# Designing a helical minibinder against NusB

A largely helical site that mixes aromatic side chains with acidic and basic ones poses two problems at once: a binder has to cover the nonpolar surface closely while placing its own charges beside compatible neighbours. The target here was the transcription antitermination protein NusB from a Latescibacteria bacterium, and the binder was a 94-residue miniprotein.

Target sequence: MQVHTRREGRFVALQALYWVESTADPVELAVNELAGREGLSQGLTDFTLDLCRKVVDNRERFNEMISGVALNWDISRISRVDRIALWIGLAELFCSDDVPPKVAISEAIELARAFSGEKAAGFVNGILDAIAKKEGIIEGADRSPGG

Starting binder sequence: NDDDDDERRREFRRLRGLVALFLMDLVELLIAQGQYTEEIAEDFQDFDERAEGVDNSDDLIELLEEFFDNVVRQVPRSSRLEYFEEKFEFLRAR

In silico complex, binder last:
Amino acid sequence: MQVHTRREGRFVALQALYWVESTADPVELAVNELAGREGLSQGLTDFTLDLCRKVVDNRERFNEMISGVALNWDISRISRVDRIALWIGLAELFCSDDVPPKVAISEAIELARAFSGEKAAGFVNGILDAIAKKEGIIEGADRSPGG
Amino acid sequence: NDDDDDERRREFRRLRGLVALFLMDLVELLIAQGQYTEEIAEDFQDFDERAEGVDNSDDLIELLEEFFDNVVRQVPRSSRLEYFEEKFEFLRAR
Repeated sequence: MQVHTRREGRFVALQALYWVESTADPVELAVNELAGREGLSQGLTDFTLDLCRKVVDNRERFNEMISGVALNWDISRISRVDRIALWIGLAELFCSDDVPPKVAISEAIELARAFSGEKAAGFVNGILDAIAKKEGIIEGADRSPGG
Repeated sequence: NDDDDDERRREFRRLRGLVALFLMDLVELLIAQGQYTEEIAEDFQDFDERAEGVDNSDDLIELLEEFFDNVVRQVPRSSRLEYFEEKFEFLRAR
């Protein structure tokens, strides 16, 4: 019996968001189709759907955050897959209370590595690390003394 | 006419969804088999960048065929890959 983890939920989230970005279909349709094909439990399907909804609801805000640290890069020049990996990482960093920040960053890096390779993993790492430090979420937690 | 244009737009949107699923399923297979090389990942990124400018089914299928042919040349034949060849023919035929 194969046990699925939140990592598989994040892979399905990337696939679903790629579908949504390609078609403008409702994210619920994409997640339910893909999670069903993968055999995800209802709990993991709910996790995946919540994650995708957070991305869809916040991607303009996330694009602004990426632009704020991505010197010399236009957000439109970042590949769609890499953008989605960044969005997933940001959704977990800023919209999820139950995902430790270093896990959110490392999982987004693994998504980028899996779908786009080592250069993308390094890029995603740099962007998310810079955003997280700027916002006081990781290292430099002096921004976190209450916030 | 309006009916033909509407059907063409619905058909293209449906095809984009099917292509997205095909790609995500194929990439997942290749990752699981240890066959998703940096070269294939770069080919996929090139497909994805070029696909953003495509506005009709024929051009999208031609672009997908270019990518899929590159994959087929690079990986050993298997029953799983043959399944994707059948799926691609479905997409071409629509």

All structures and outcomes were computed, with predicted complexes assessed at the interface, and none was measured. Each trial was made on the best design so far, called the reference.

## The edges of the two contact helices

The first trial was L26V/Q45H. Binder L26 had no steady target contact, and Q45, on helix 2, lay against target S79. With the pair applied, predicted binding went up, and the variant became the reference. H45 kept S79, reached target V81 and hydrogen-bonded to target S116, while binder L23 settled against target Y18. A ring that can both pack and hydrogen-bond plausibly suited this partly polar patch, though V26 may have contributed indirectly.

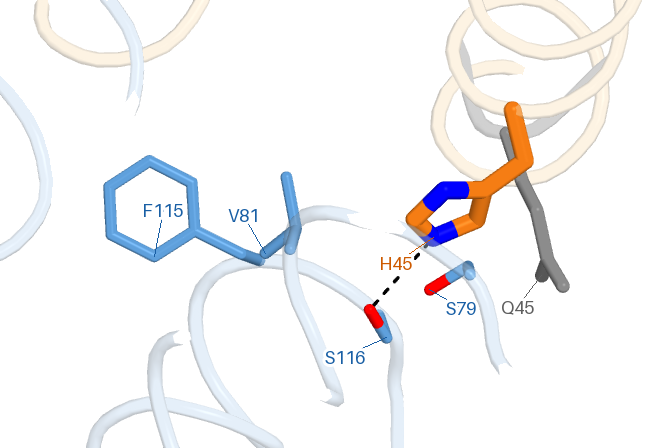
Q45H beside target S79, V81, F115 and S116, with the old side chain in gray, the new one in orange and target residues in blue. These views use one predicted model apiece and draw its polar contacts as dashes; some don't hold up in repeat predictions, and the text doesn't count them.

I31Q replaced a helix 1 residue that rested on target F11 and A114. Predicted affinity showed no real departure from the reference, which was retained. Q31 hydrogen-bonded to the backbone of A114, while binder E28 lost its bond to target Q15, so the gains and losses may have cancelled.

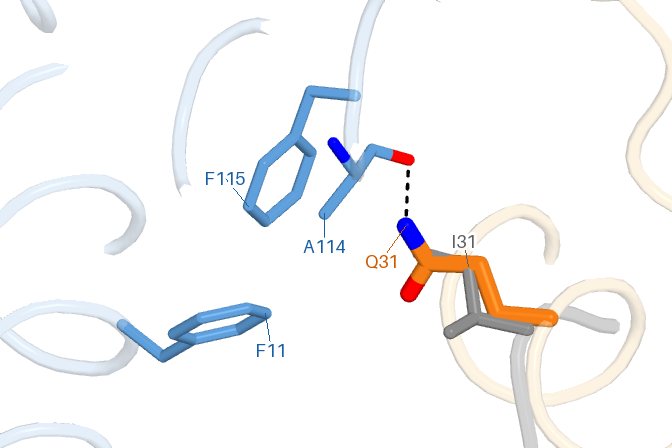
I31Q near target F11, A114 and F115.

## The surface around target Y18 and F115

D48G/E52K altered two helix 2 acids that formed salt bridges with target R80; D48 also packed and hydrogen-bonded against target Y18. The pair severely hindered predicted binding. The binder could no longer be placed with confidence, so its new contacts were unknown. Removing both partners of R80 and putting a positive charge nearby was a likely cause.

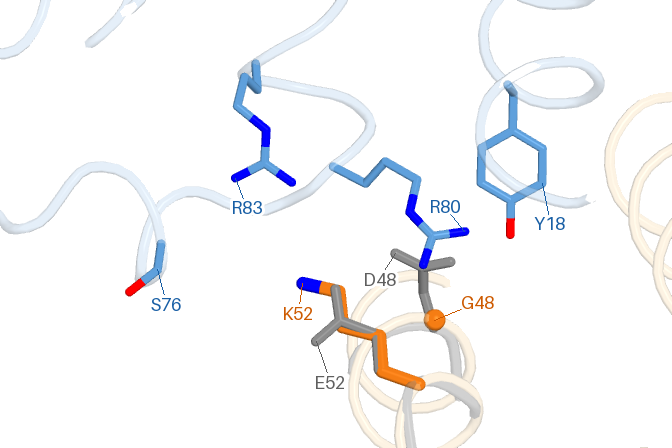
D48G/E52K, laid onto the earlier design's pose, near target Y18, S76, R80 and R83.

In L23F/E28A, binder L23 had touched target Y18, and E28 had touched target F11 and hydrogen-bonded to Q15, close to the like charge of target E38. Grafting the pair onto the reference greatly loosened its modelled grip. F23 still met Y18, but A28 kept only F11, and binder H45 lost target V81. Crowding by the ring or the missing hydrogen bond could have outweighed any relief from repulsion.

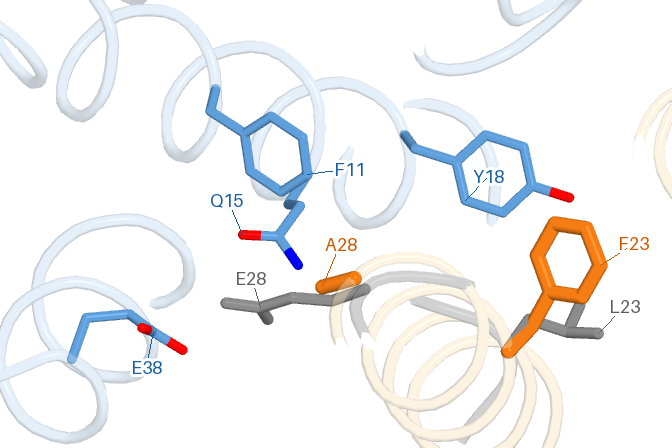
L23F/E28A with target F11, Q15, Y18 and E38.

I31M/A41L changed binder I31, on target F11 and A114, and binder A41, on target S116. Judged against the reference, the predicted hold was looser. M31 lay on A114 and F115 and L41 stayed on S116, but binder H45 lost target S79 and V81. The bulkier leucine may have nudged helix 2 away.

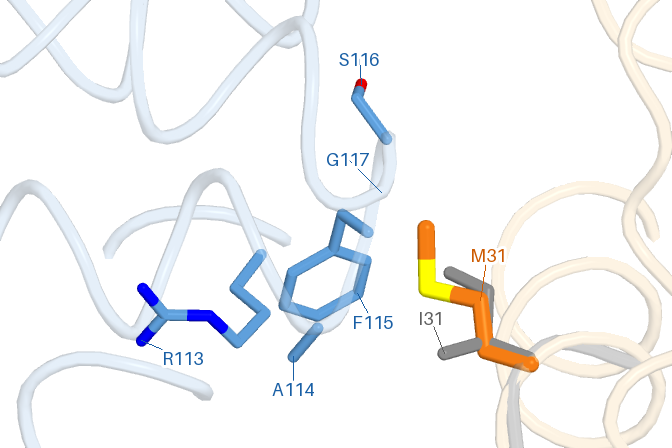
I31M, with the old binder laid onto the new pose, beside target A114, F115 and S116.

## Helix 1 and the neighbouring loop

R16K/E28K replaced binder R16, which hydrogen-bonded to the backbone of target S22, and E28, which contacted target F11 and Q15 near the acidic target E38. Predicted binding rose, and both substitutions were carried forward. K16 only grazed target S22 and T23, whereas K28 packed against Q15 and formed a salt bridge with E38. Turning repulsion into attraction was the likeliest explanation, although K28 was not tested alone.

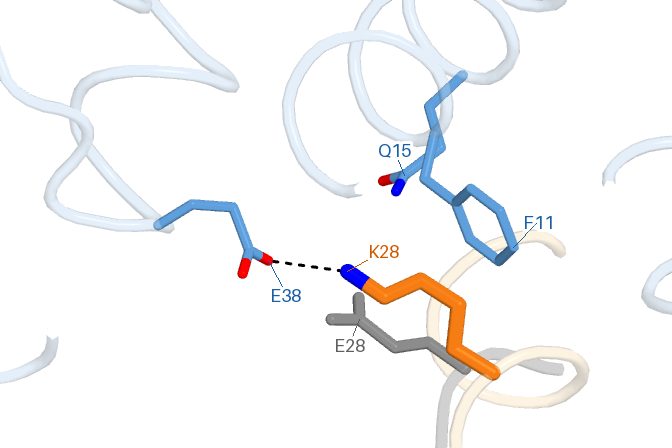
E28K among target F11, Q15 and E38.

Y36W/D48G combined a change at binder Y36, a loop residue that packed on target F115 and bonded to its backbone, with one at D48, the partner of target Y18 and R80. Computed affinity declined steeply from the reference. W36 kept the F115 contacts and added a bond to the backbone of target A114, but G48 hardly reached Y18 or R80, and binder L23 lost Y18. This pointed to the missing aspartate, perhaps compounded by glycine's tendency to weaken helices.

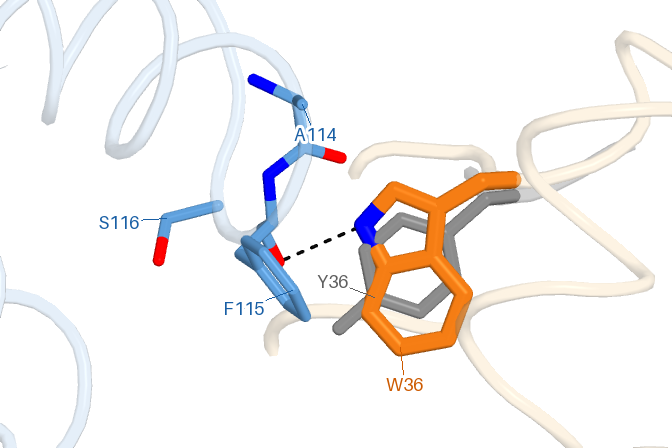
Y36W beside target A114, F115 and S116.

## The face of helix 2

D43T/F44L changed binder D43, which had no steady target contact, and F44, which lay on target Y18 and V81. For this binder, the pair helped predicted binding, and it entered the reference. T43 also made no steady contact, and L44 only brushed Y18 and V81. Binder E38 gained a hydrogen bond to the backbone of target K119, but binder M24, I31 and H45 each lost a contact. A smaller residue may have let helix 2 settle differently; the contacts alone did not explain the gain.

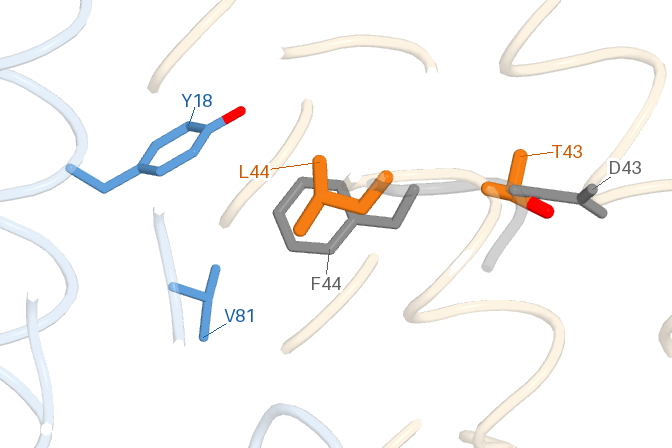
D43T/F44L with target Y18 and V81.

Before I31L/E38N, binder I31 lay on target F115, and binder E38 packed against target G117 and bonded to the backbone of E118 and K119. Introducing the pair loosened the predicted grip considerably. L31 barely met target F11 and A114, and N38 barely met S116 and G117. Glutamate's reach and charge probably suited the backbone NH groups at this helix start, which asparagine could not engage as well.

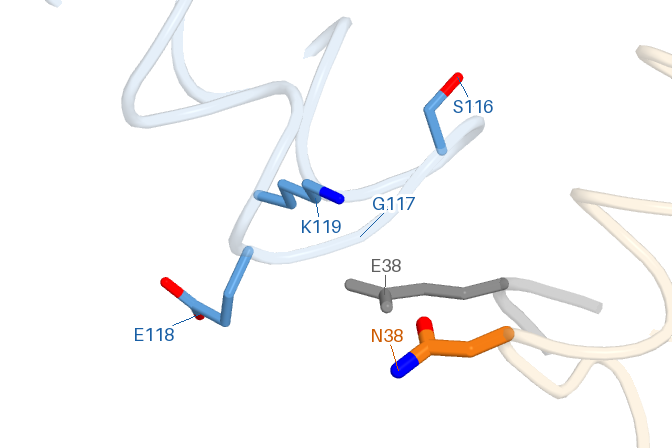
Binder E38N near target S116, G117, E118 and K119.

## The middle of helix 1

M24T/D25W replaced binder M24, which packed on target Q15 and Y18, and binder D25, which paired with target R37. The modelled hold was far looser than the reference's. T24 hydrogen-bonded to Q15 and touched Y18 and F115, but W25 made little contact. Both the R37 salt bridge and the one from binder K28 to target E38 disappeared, and the new packing apparently could not compensate.

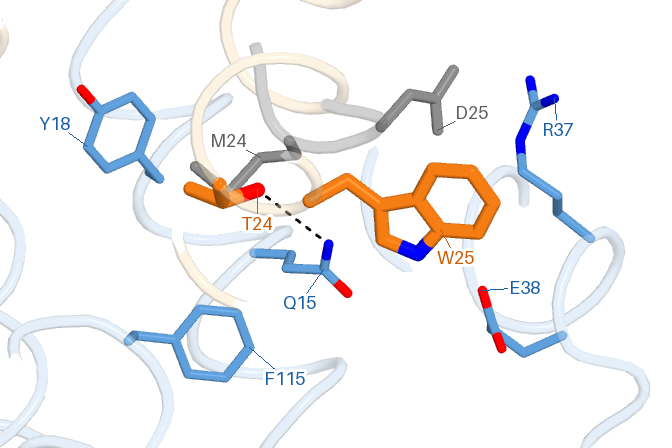
Binder M24T/D25W among target Q15, Y18, R37, E38 and F115.

V27L lengthened a binder side chain that sat against target F115. With this single substitution, predicted binding went down. L27 only skimmed target V81 and F115, although binder I31 regained target A114. Valine's compact shape seemed to fit the ring better, since the extra carbon brought less contact.

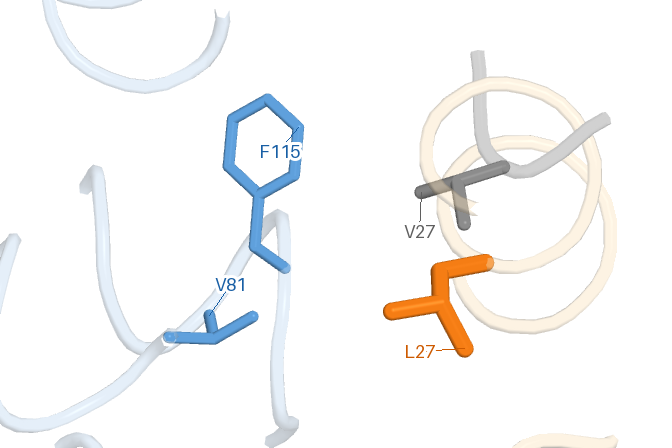
V27L beside target V81 and F115.

L21Y/L23I changed binder L21, on target W19 and L34, and L23, on target Y18. Predicted affinity fell far below the reference. The binder shifted: Y21 met target Q15, L34 and R37 and hydrogen-bonded to target E38, while I23 nearly lost Y18. Binder D25 and K28 lost their salt bridges and V27 left target F115, suggesting that the new shapes displaced helix 1.

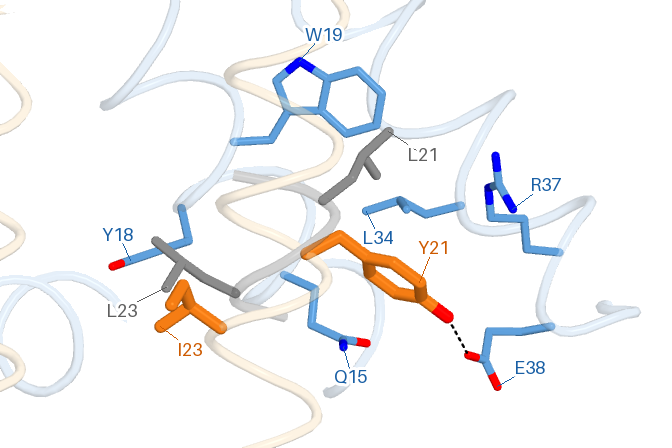
L21Y/L23I with target Q15, Y18, W19, L34, R37 and E38.

R13M/L23Y altered binder R13, which only grazed target T23 and D25, and again L23, on target Y18. The pair strongly hindered modelled binding. M13 packed on T23 and Y23 hydrogen-bonded to Y18, but the pose moved. Binder R14 and L18 now met target W19, while V27, K28 and Y36 lost established interactions. Every replacement of L23 had accompanied a large loss, hinting that leucine's shape mattered, though none was tested alone.

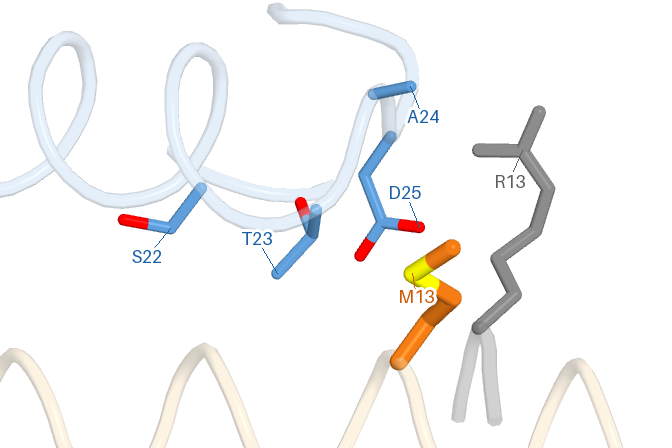
R13M near target S22, T23, A24 and D25.

## The patch around target W19

G17R added a side chain where the binder had scarcely touched target W19 and T23. Grafting it onto the reference improved the predicted grip, and it was kept. R17 lay against W19 and formed a salt bridge with target D25, and binder K87 no longer sat near the like-charged target R37. Arginine probably suited the spot because it could cover an aromatic ring and reach an acid at once.

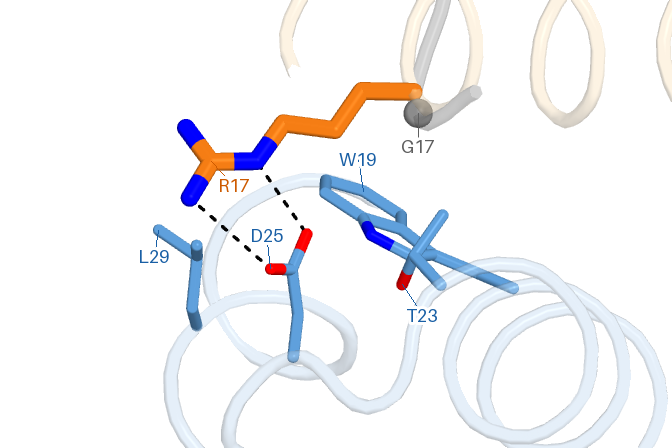
G17R with target W19, T23, D25 and L29.

## Polar contacts across the site

I31R/E38D replaced binder I31, on target F115, and shortened binder E38, which engaged target G117, E118 and K119. Judged against the reference, the computed hold was looser. R31 packed and hydrogen-bonded at target A114, but D38 lost the backbone bonds, and binder K28 left target Q15. Aspartate retained the charge, so length seemed to matter here.

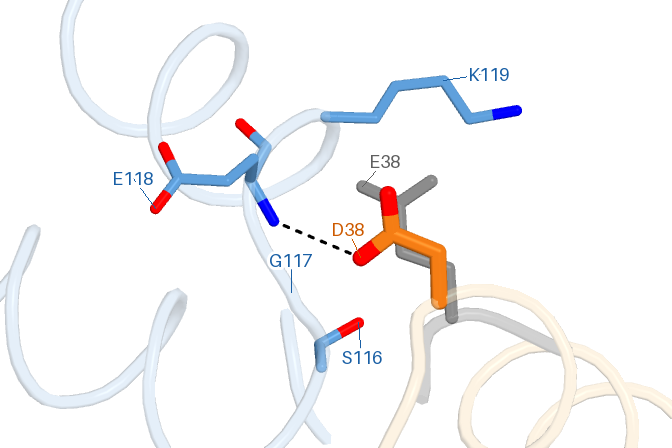
Binder E38D near target S116, G117, E118 and K119.

E38M/H45R changed the same binder glutamate together with H45, which touched target S79. Predicted binding dropped sharply. R45 kept S79 and paired with target D82, and binder E52 regained target R80, but M38 made no steady contact and binder L21 lost target R37. The added salt bridges apparently did not replace glutamate's backbone bonds.

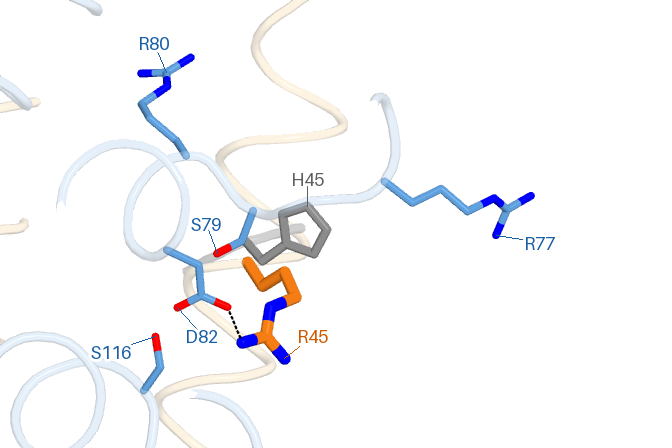
H45R among target R77, S79, R80, D82 and S116.

In K28G/D48E, binder K28 had contacted target Q15 and E38, and D48 had held target Y18 and R80. Expected affinity showed a large decline from the reference. G28 lost steady contact, while E48 kept Y18 and traded its R80 salt bridge for a backbone hydrogen bond. Binder Y36 also lost its bond to target F115, and A41 left target S116. Either broken charge pair, or glycine within the helix, could have been responsible.

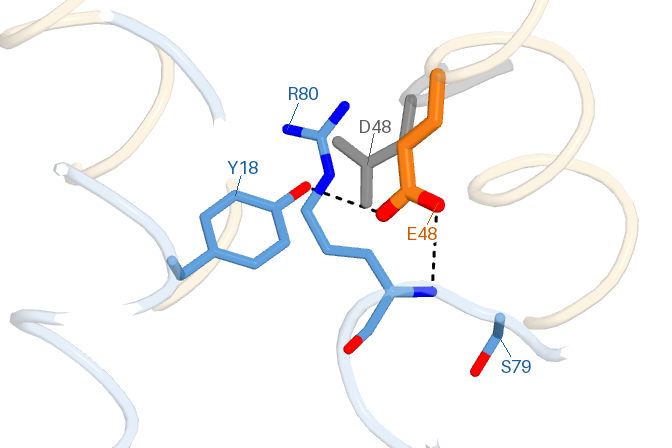
D48E beside target Y18, S79 and R80.

L21S/K28E replaced binder L21, now on target W19 and R37, and reversed the charge of K28, the partner of target Q15 and E38. The pair hindered predicted binding. S21 had no steady contact, and E28 again faced the like charge of target E38. Lost packing and restored repulsion probably both contributed.

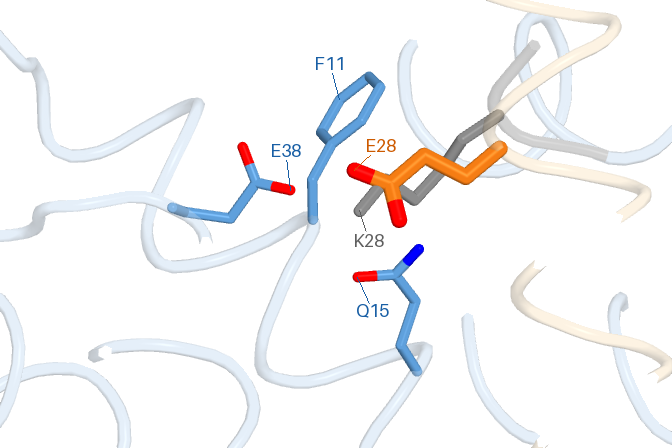
K28E with target F11, Q15 and E38.

## What the predictions favored

The best design was the reference established by G17R, carrying R16K/G17R/L26V/E28K/D43T/F44L/Q45H. Its interface was modelled with confidence, and its predicted binding was far better than that of the starting design.

Final binder sequence: NDDDDDERRREFRRLKRLVALFLMDVVKLLIAQGQYTEEIAETLHDFDERAEGVDNSDDLIELLEEFFDNVVRQVPRSSRLEYFEEKFEFLRAR

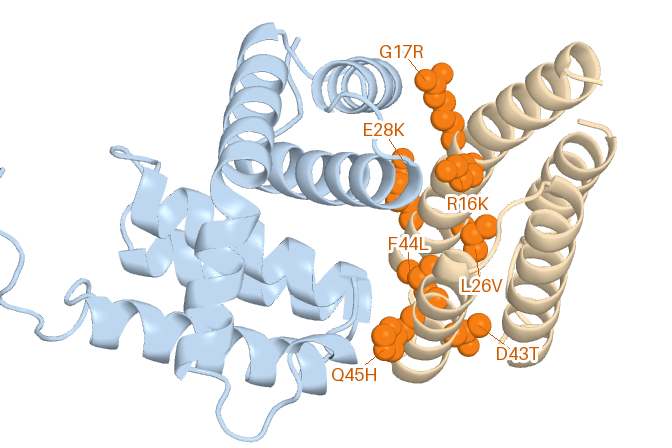
The final complex, with the target in pale blue, the binder in pale orange and side chains that differ from the start as orange spheres.

The predictions favored a closely fitted nonpolar face on binder helix 1: A20, L23 and M24 on target Y18, L21 on target W19, and a compact V27 on target F115. Binder I31 and Y36 also covered F115, though position 31 tolerated glutamine. Helix 2 did best with a small A41 against target S116, H45 at target S79 and leucine at position 44.

Around this face, they favored matched charges: binder R17 with target D25, binder D25 with target R37, binder K28 with target E38, and binder D48 with target R80 and Y18. Binder position 38 appeared to need glutamate's full reach to the backbone of target E118 and K119. Most of these preferences were inferred from paired substitutions. On that evidence, the things to avoid were an acid at binder position 28, glycine at 28 or 48, larger side chains at 21, 23, 27 or 41, and new contacts gained at the expense of these polar anchors.